The target is an anti-sigma factor antagonist from Cytophagales.

Target sequence: MVEISTKEEADYCLIEVNGEVDASSSIELDDAIKAALEKKLNLLIDLQKLDYISSAGLGVFISYLEEFKENERKMILFGLQPKVREVFEILGLQHIIKMVDTKSEGIDAV

Starting nanobody, numbered sequentially along the chain: EVQLVESGGGLVQAGGSLRLSCVASGINIANHILAWYRQPPGNERDWVATIHGGTKLYADSVKGRFTVSRDNAKNTLYLQMNSLEPEDTATYYCWDMDNKIWGQGTLVTVSS

Predicted starting complex, target first:
Amino acid sequence: MVEISTKEEADYCLIEVNGEVDASSSIELDDAIKAALEKKLNLLIDLQKLDYISSAGLGVFISYLEEFKENERKMILFGLQPKVREVFEILGLQHIIKMVDTKSEGIDAV
Amino acid sequence: EVQLVESGGGLVQAGGSLRLSCVASGINIANHILAWYRQPPGNERDWVATIHGGTKLYADSVKGRFTVSRDNAKNTLYLQMNSLEPEDTATYYCWDMDNKIWGQGTLVTVSS
């Protein structure tokens, strides 16, 4: 079960993810990211309350990498819990996606 | 029984090429997130490449020289390694994120 909220700011869209992203709930994350891209906003994703992510959830982030690059938009993640961060790092994603510790660091990177 | 089996390693001269294979059995890897890692002698495993769908990601040290690919009909993940350097000497492992399993590894030795 996941709860996702979206808030538009002047220079970025903030997506907050609370709970677990698995095969069934990953569509909600996908829809939120897609909506932000359609508005041509940089994306800041708050993962402080993300407790679990499956391969389906990771696949959502991976699937958007080329599109953000092509549209010259940034996708920045912050607040990954240690266990979830390890899952991203196994796939090398820390070398590809900007991942920071805090919201203020994320805003600075926009 | 779910297994990943790497092959294609061997001894090669600097500047040479090798193609590694990772054959999956007991699972279908068509939509999985798959990765290659390597472990140089006496060191930790380092990430090399990731493939998911049409997206291919590479470590900076191999970008432009290595290509990851997948043949869904053969249930096989590949790593084409060109312009090999002595620093590429390592045991290469494949990883299936969806099943969280490693292969057994295949040794690549690059001589100068």

All structures and outcomes here are computed rather than measured, and real binding may differ.

## Design 1: positions 33 and 95

Computationally, the binder carrying isoleucine 33 to leucine and tryptophan 95 to methionine binds far less well than the starting design. Originally, Ile33 in CDR1 rests against target Ser55, Leu58, Ile62 and Leu91, while Trp95 in CDR3 covers target Ile90. The variant has no reliable bound structure. Both replacements are hydrophobic, so shape may matter at one or both sites. The starting design remains the current lead.

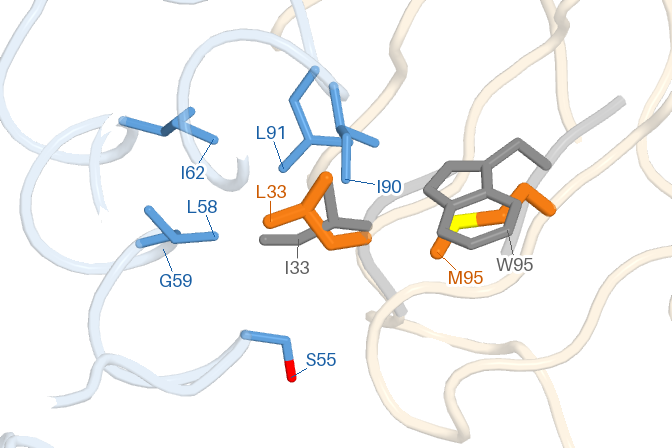
Isoleucine 33 to leucine and tryptophan 95 to methionine near target Leu58, Ile62, Ile90 and Leu91, with old side chains gray, new ones orange and target residues blue. Throughout, dashed lines are the polar contacts of just the one model drawn; a bond that most other predictions lack is treated as absent in the text.

## Design 2: positions 52 and 55

For histidine 52 to aspartate with threonine 55 to valine, both in CDR2, predicted binding is higher. His52 touched target Gly59 and Ile62, whereas Asp52 touches only Ile62. Val55 meets target Ile62 as threonine did, and the binder's Ile33 loses target Leu58. These contacts do not explain the gain or assign it to either mutation. Both carry forward into the current lead.

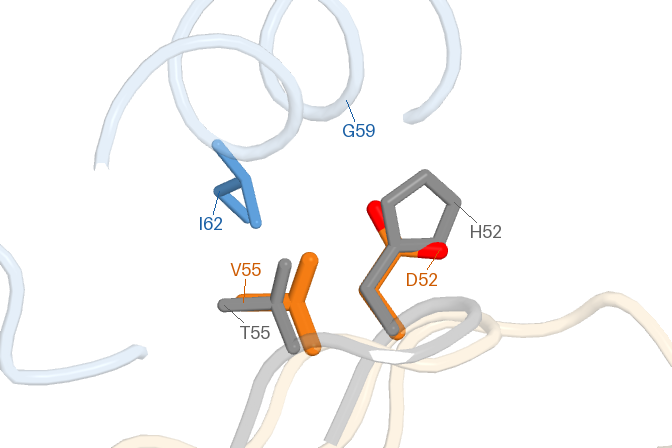
Histidine 52 to aspartate and threonine 55 to valine, with target Gly59 and Ile62.

## Design 3: positions 55 and 100

Valine 55 to threonine, paired with lysine 100 to leucine, sends predicted binding sharply downward. The binder's residue 55 lies against target Ile62 either way, and neither side chain at CDR3 position 100 holds a lasting contact with the target. The contacts leave the drop unexplained, and neither mutation is kept.

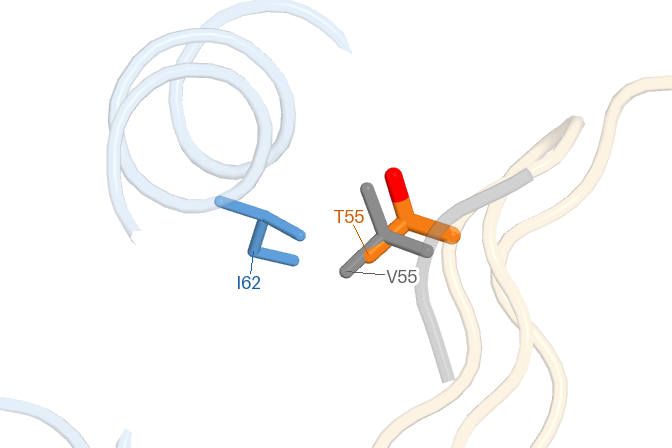
Valine 55 to threonine beside target Ile62.

## Design 4: position 97

Under methionine 97 to aspartate in CDR3, the binder's predicted affinity rises. In the current lead, Met97 touches only target Leu91. Asp97 keeps that contact and hydrogen-bonds to target Ser55 through both side chain and backbone. The binder's Asp98 trades its side-chain bond to Ser55 for a backbone one, and Ile33 regains target Leu58.

A short carboxylate is a good partner for serine, and the added bonds plausibly anchor the loop. Asp97 joins the current lead.

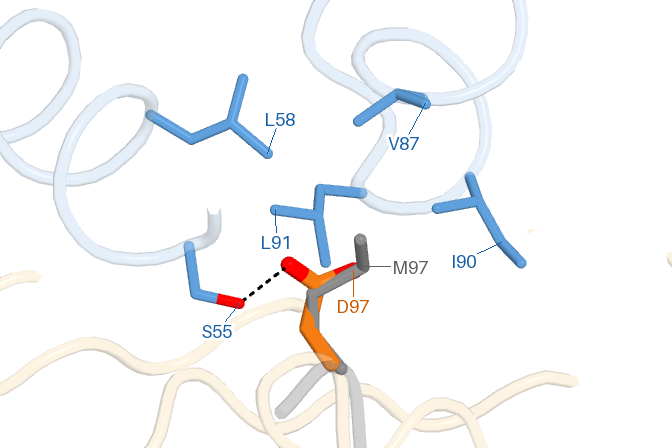
Methionine 97 to aspartate, with target Ser55, Leu58, Val87, Ile90 and Leu91.

## Design 5: positions 52 and 57

The modeled complex suggests that aspartate 52 to glutamine with leucine 57 to tryptophan leaves binding about unchanged. Gln52 retains target Ile62. Leu57, in CDR2, bridged target Leu65 and Ile96; Trp57 leaves Leu65, spreads over Ile62, Gly92, Leu93 and Ile96, and hydrogen-bonds to the backbone of Leu91 and Gly92.

Meanwhile, the binder's Trp47, Thr50 and Trp95 lose their packing against target Ile96, Leu91 and Ile90, respectively. Gains and losses may cancel. The current lead stays.

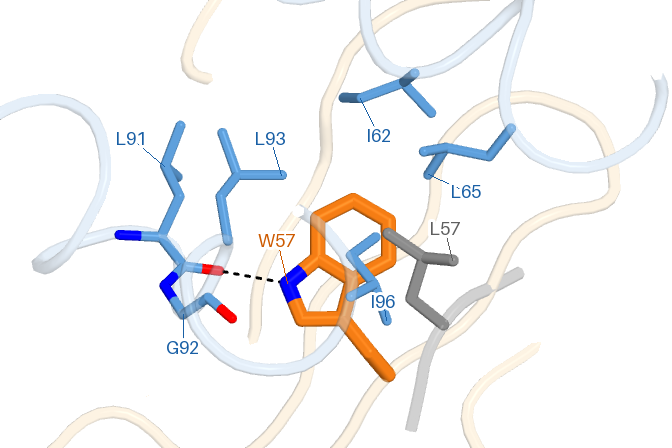
Leucine 57 to tryptophan among target Ile62, Leu65, Leu91, Gly92, Leu93 and Ile96.

## Design 6: position 52

Aspartate 52 to glycine is predicted to be strongly unfavorable for binding. Asp52 sits against target Ile62, which glycine only grazes. Removing the side chain probably leaves a gap and may also make CDR2 more flexible. The current lead keeps Asp52.

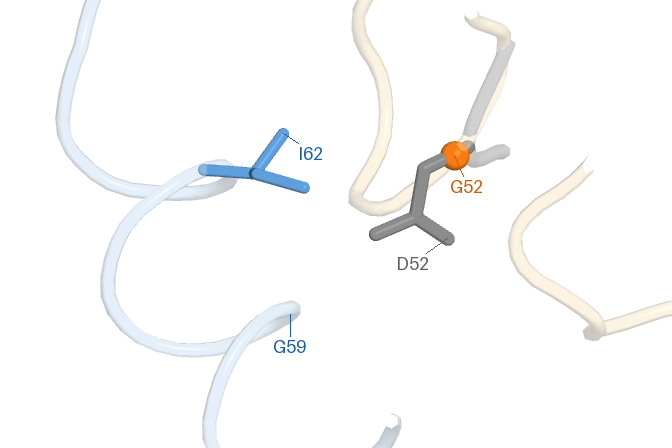
Aspartate 52 to glycine, with target Gly59 and Ile62.

## Design 7: positions 34 and 52

Computationally, the binder carrying leucine 34 to asparagine and aspartate 52 to serine binds better than the current lead. CDR1 position 34 has no persistent target contact before or after. Ser52 preserves the contact with target Ile62, while the binder's Ile33 loses its own.

Serine may suit this nonpolar neighbor by offering a small side chain without a charge, but Asn34 could equally be acting through the binder's fold. Both mutations enter the current lead.

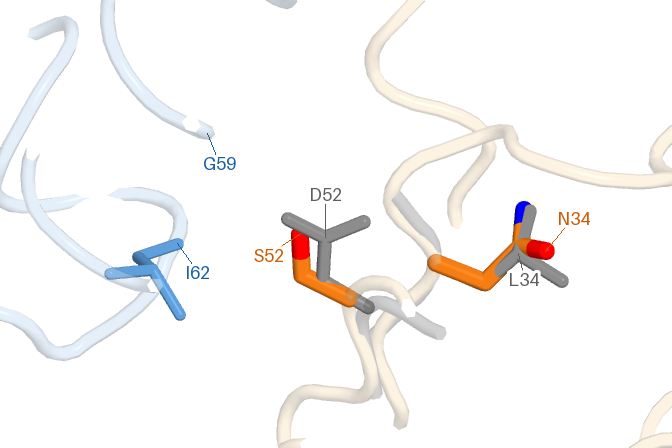
Aspartate 52 to serine and leucine 34 to asparagine, with target Gly59 and Ile62.

## Design 8: positions 50 and 55

For threonine 50 to valine with valine 55 to methionine, predicted binding is much lower. In the current lead, CDR2's Thr50 touches target Leu91 and hydrogen-bonds to its backbone, while Val55 meets target Ile62. The variant cannot be placed on the target with confidence. Valine lacks the hydroxyl needed for that bond, and the longer methionine might crowd Ile62, so either could be responsible. Neither is kept.

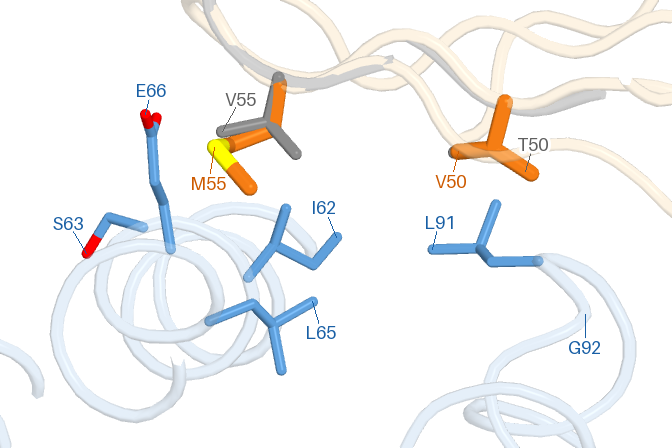
Threonine 50 to valine and valine 55 to methionine, laid onto the earlier design's pose near target Ile62, Leu65 and Leu91.

## Design 9: positions 52 and 97

With serine 52 to phenylalanine and aspartate 97 to glutamine, the predicted direction of binding is steeply downward. Phe52 adds target Gly59 to the Ile62 contact. Gln97 touches target Leu58 as well as Leu91, but both of aspartate's hydrogen bonds to target Ser55 disappear, along with the one from the binder's Asp98.

Losing these bonds is a plausible cause, although the bulky ring at 52 may contribute. The current lead stands.

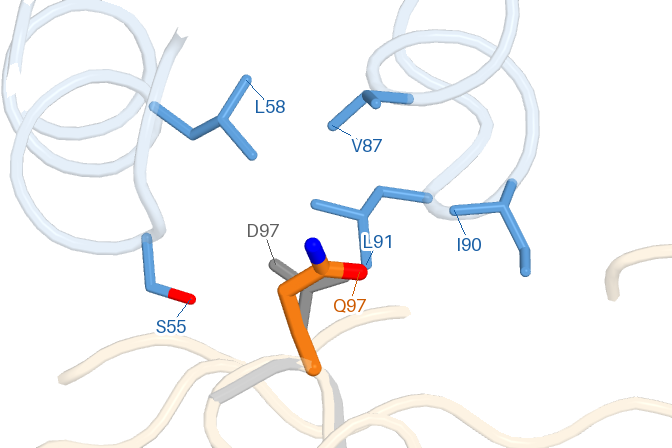
Aspartate 97 to glutamine, with target Ser55, Leu58 and Leu91.

## Design 10: positions 57 and 98

Under leucine 57 to phenylalanine and aspartate 98 to asparagine, computed affinity falls. Phe57 keeps target Ile96 but exchanges Leu65 for Gly92 and Leu93. The binder's Trp47, Thr50 and Trp95 lose the same packing as in design 5, this time without new hydrogen bonds from position 57 to compensate.

Asn98 retains the backbone bond to target Ser55 and also rests against it, though the lost charge could matter. Both mutations are dropped.

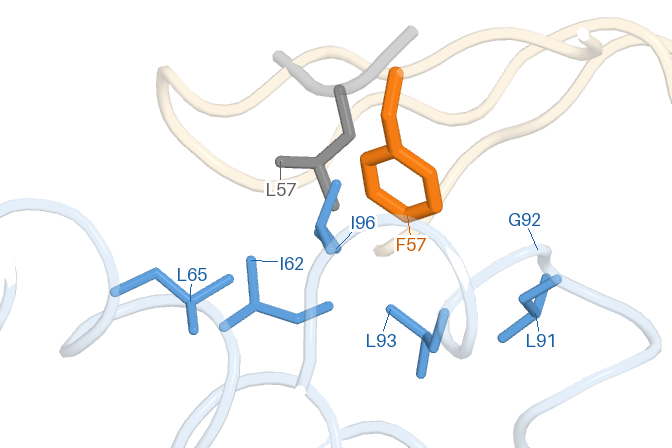
Leucine 57 to phenylalanine, with target Leu65, Gly92, Leu93 and Ile96.

## Design 11: positions 97 and 98

The modeled complex suggests that aspartate 97 to methionine with aspartate 98 to serine greatly loosens binding. Met97 lies across target Ser55, Leu58, Val87 and Leu91, and the binder's Trp95 picks up Leu91. However, Ser98 hardly reaches Ser55, and neither mutated residue hydrogen-bonds to it any longer.

Together with designs 4 and 9, this suggests that broader nonpolar contact is a poor substitute for those bonds. The current lead keeps both aspartates.

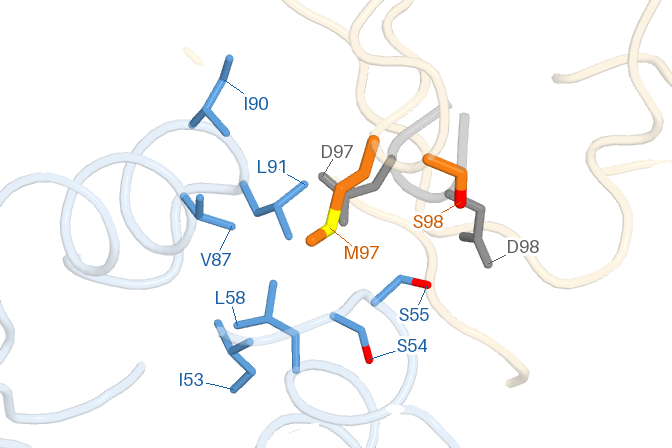
Aspartate 97 to methionine and aspartate 98 to serine, with target Ser55, Leu58, Val87 and Leu91.

## Design 12: position 52

Serine 52 to leucine is computed to be highly unfavorable for binding. Ser52 fits against target Ile62, whereas the leucine variant yields no dependable complex. Its contacts therefore cannot be read, but the branched, nonpolar side chain may fit poorly here. Histidine and glutamine both gave bound models, so size alone is an unlikely explanation. Ser52 stays.

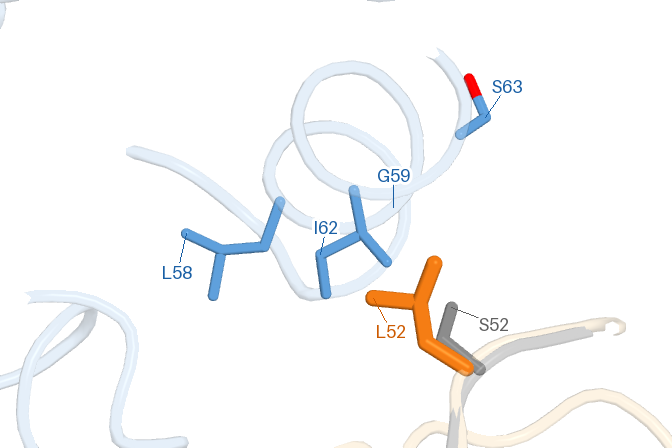
Serine 52 to leucine, laid onto the earlier design's pose near target Leu58, Gly59, Ile62 and Ser63.

## Design 13: position 57

Computationally, the binder carrying leucine 57 to asparagine binds far more weakly than the current lead. Asn57 keeps target Ile96 and hydrogen-bonds to the backbone of Gly92, but gives up Leu65. The binder's Asp98 gains contact with target Ser55, while Trp47, Thr50 and Trp95 again shed packing.

A polar amide seems ill suited to this hydrophobic patch, even with a hydrogen bond to offer. Leu57 is retained.

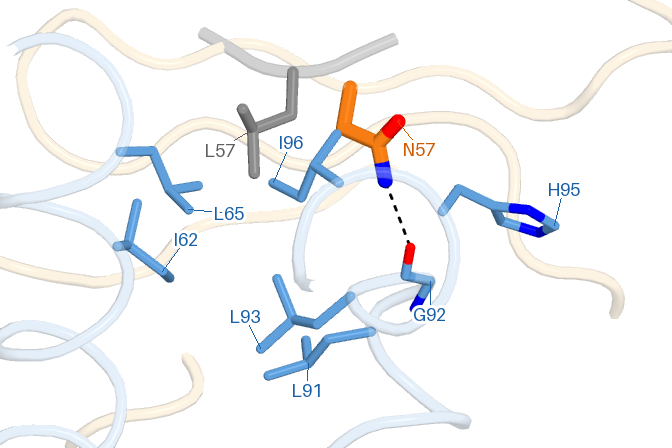
Leucine 57 to asparagine, with target Leu65, Gly92 and Ile96.

## Design 14: positions 57 and 58

For leucine 57 to alanine with tyrosine 58 to valine, predicted binding is lower. Ala57 reaches target Ile96 but not Leu65. Its CDR2 neighbor Tyr58 only brushed Ile96, and Val58 makes no sustained contact. The binder's Trp47, Thr50, Trp95 and Asp98 change contacts as in design 13.

Alanine may be too short to fill the patch, though the tyrosine's share of the loss is unknown. The current lead is unchanged.

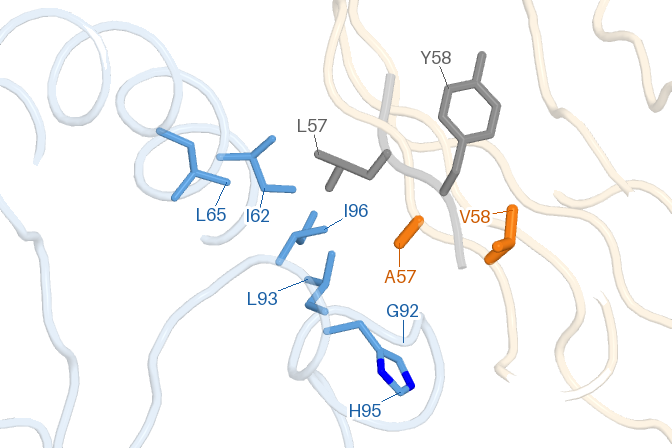
Leucine 57 to alanine and tyrosine 58 to valine, with target Leu65, His95 and Ile96.

## Design 15: position 55

Valine 55 to glycine moves predicted binding downward. The binder's Val55 leans on target Ile62, and glycine makes only glancing contact. As at position 52, a side chain appears useful for covering this isoleucine or steadying the loop. The current lead keeps Val55.

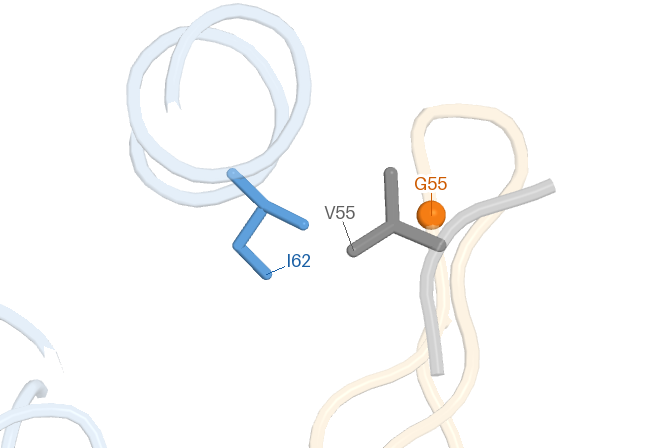
Valine 55 to glycine beside target Ile62.

## Design 16: positions 50 and 95

Under threonine 50 to tyrosine and tryptophan 95 to proline, expected affinity drops sharply. Thr50 supplied packing and a hydrogen bond at target Leu91, and Trp95 covered target Ile90. No trustworthy bound arrangement emerges for the variant. Tyrosine may be too large for threonine's place, while proline removes the aromatic surface and could distort the base of CDR3. Their effects cannot be separated, and neither is kept.

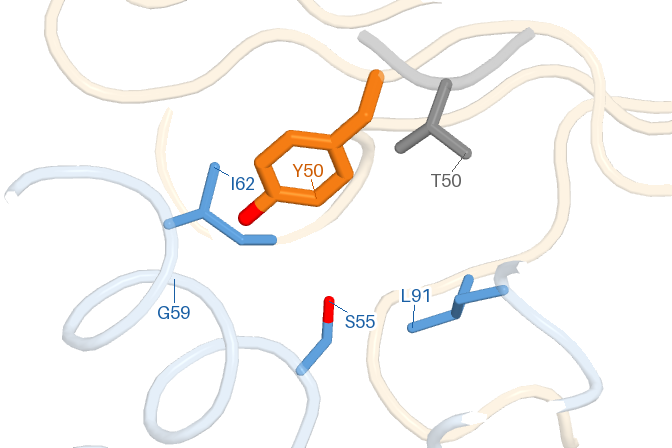
Threonine 50 to tyrosine, with target Ser55, Gly59, Ile62 and Leu91.

## Design 17: position 55

The modeled complex suggests that valine 55 to threonine, on its own, makes little difference to binding. These similarly shaped side chains both rest on target Ile62, so shape seems to count for more than polarity.

In hindsight, this points toward Asp52 for the gain in design 2 and Leu100 for the loss in design 3, although the surrounding sequence has since changed. The current lead retains valine.

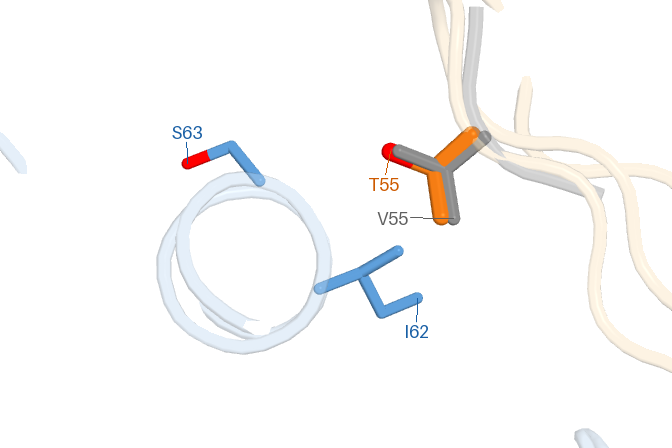
Valine 55 to threonine, with target Ile62 and Ser63.

## Design 18: positions 33 and 58

Isoleucine 33 to arginine with tyrosine 58 to glycine is predicted to be very unfavorable for binding. In the current lead, Ile33 nestles against target Ser55, Leu58 and Leu91, and Tyr58 skims target Ile96. The variant's placement is too uncertain to give contacts. A long, charged arginine would be awkward among the leucines, and glycine could loosen CDR2. Neither mutation carries forward.

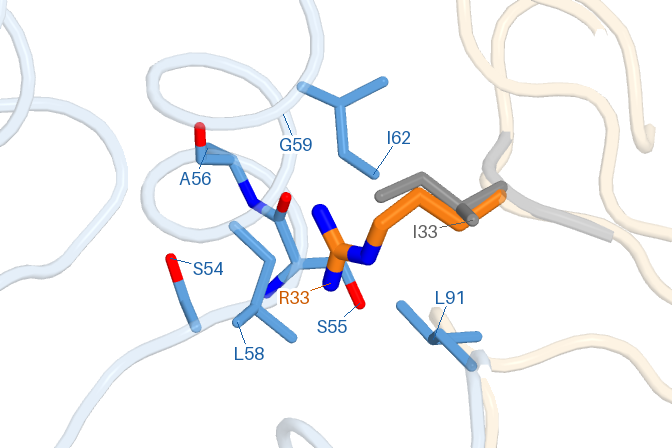
Isoleucine 33 to arginine, laid onto the earlier design's pose near target Ser55, Leu58, Ile62 and Leu91.

## The final design and the target's preferences

The best overall is design 7, which has a confidently modeled interface and is predicted to bind far better than the start. It carries leucine 34 to asparagine, histidine 52 to serine, threonine 55 to valine and methionine 97 to aspartate.

Final sequence: EVQLVESGGGLVQAGGSLRLSCVASGINIANHINAWYRQPPGNERDWVATISGGVKLYADSVKGRFTVSRDNAKNTLYLQMNSLEPEDTATYYCWDDDNKIWGQGTLVTVSS

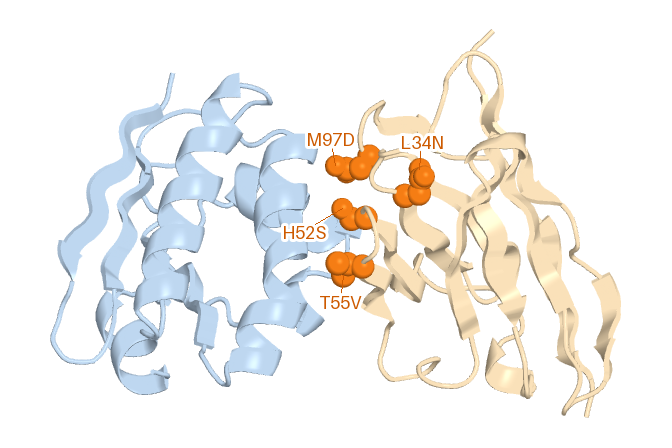
The whole final complex, with the target pale blue, the binder pale orange and side chains that differ from the start as orange spheres.

The predictions favor hydrophobic cover for this largely helical site, combined with specific hydrogen bonds. The binder's Ile33 covers target Leu58 and Leu91, and Leu57 spans target Leu65 and Ile96. Framework residues Tyr37 and Trp102 join Trp95 around target Ile90, while framework Trp47 lies over target Leu91, Gly92, His95 and Ile96. The binder's Tyr37 also hydrogen-bonds to the backbone of target Ile90, and Trp47 and Thr50 to that of Leu91.

At target Ser55, the predictions favor aspartate at binder position 97, supported by the backbone of Asp98. Against target Ile62, they favor a small polar side chain such as serine at 52, and valine or threonine at 55.

They disfavor glycine at 52 or 55, leucine at 52, asparagine at 57, and trading the Ser55 hydrogen bonds for extra packing. Replacing the binder's Ile33, Thr50 or Trp95 also looks risky, though that evidence comes only from paired mutations.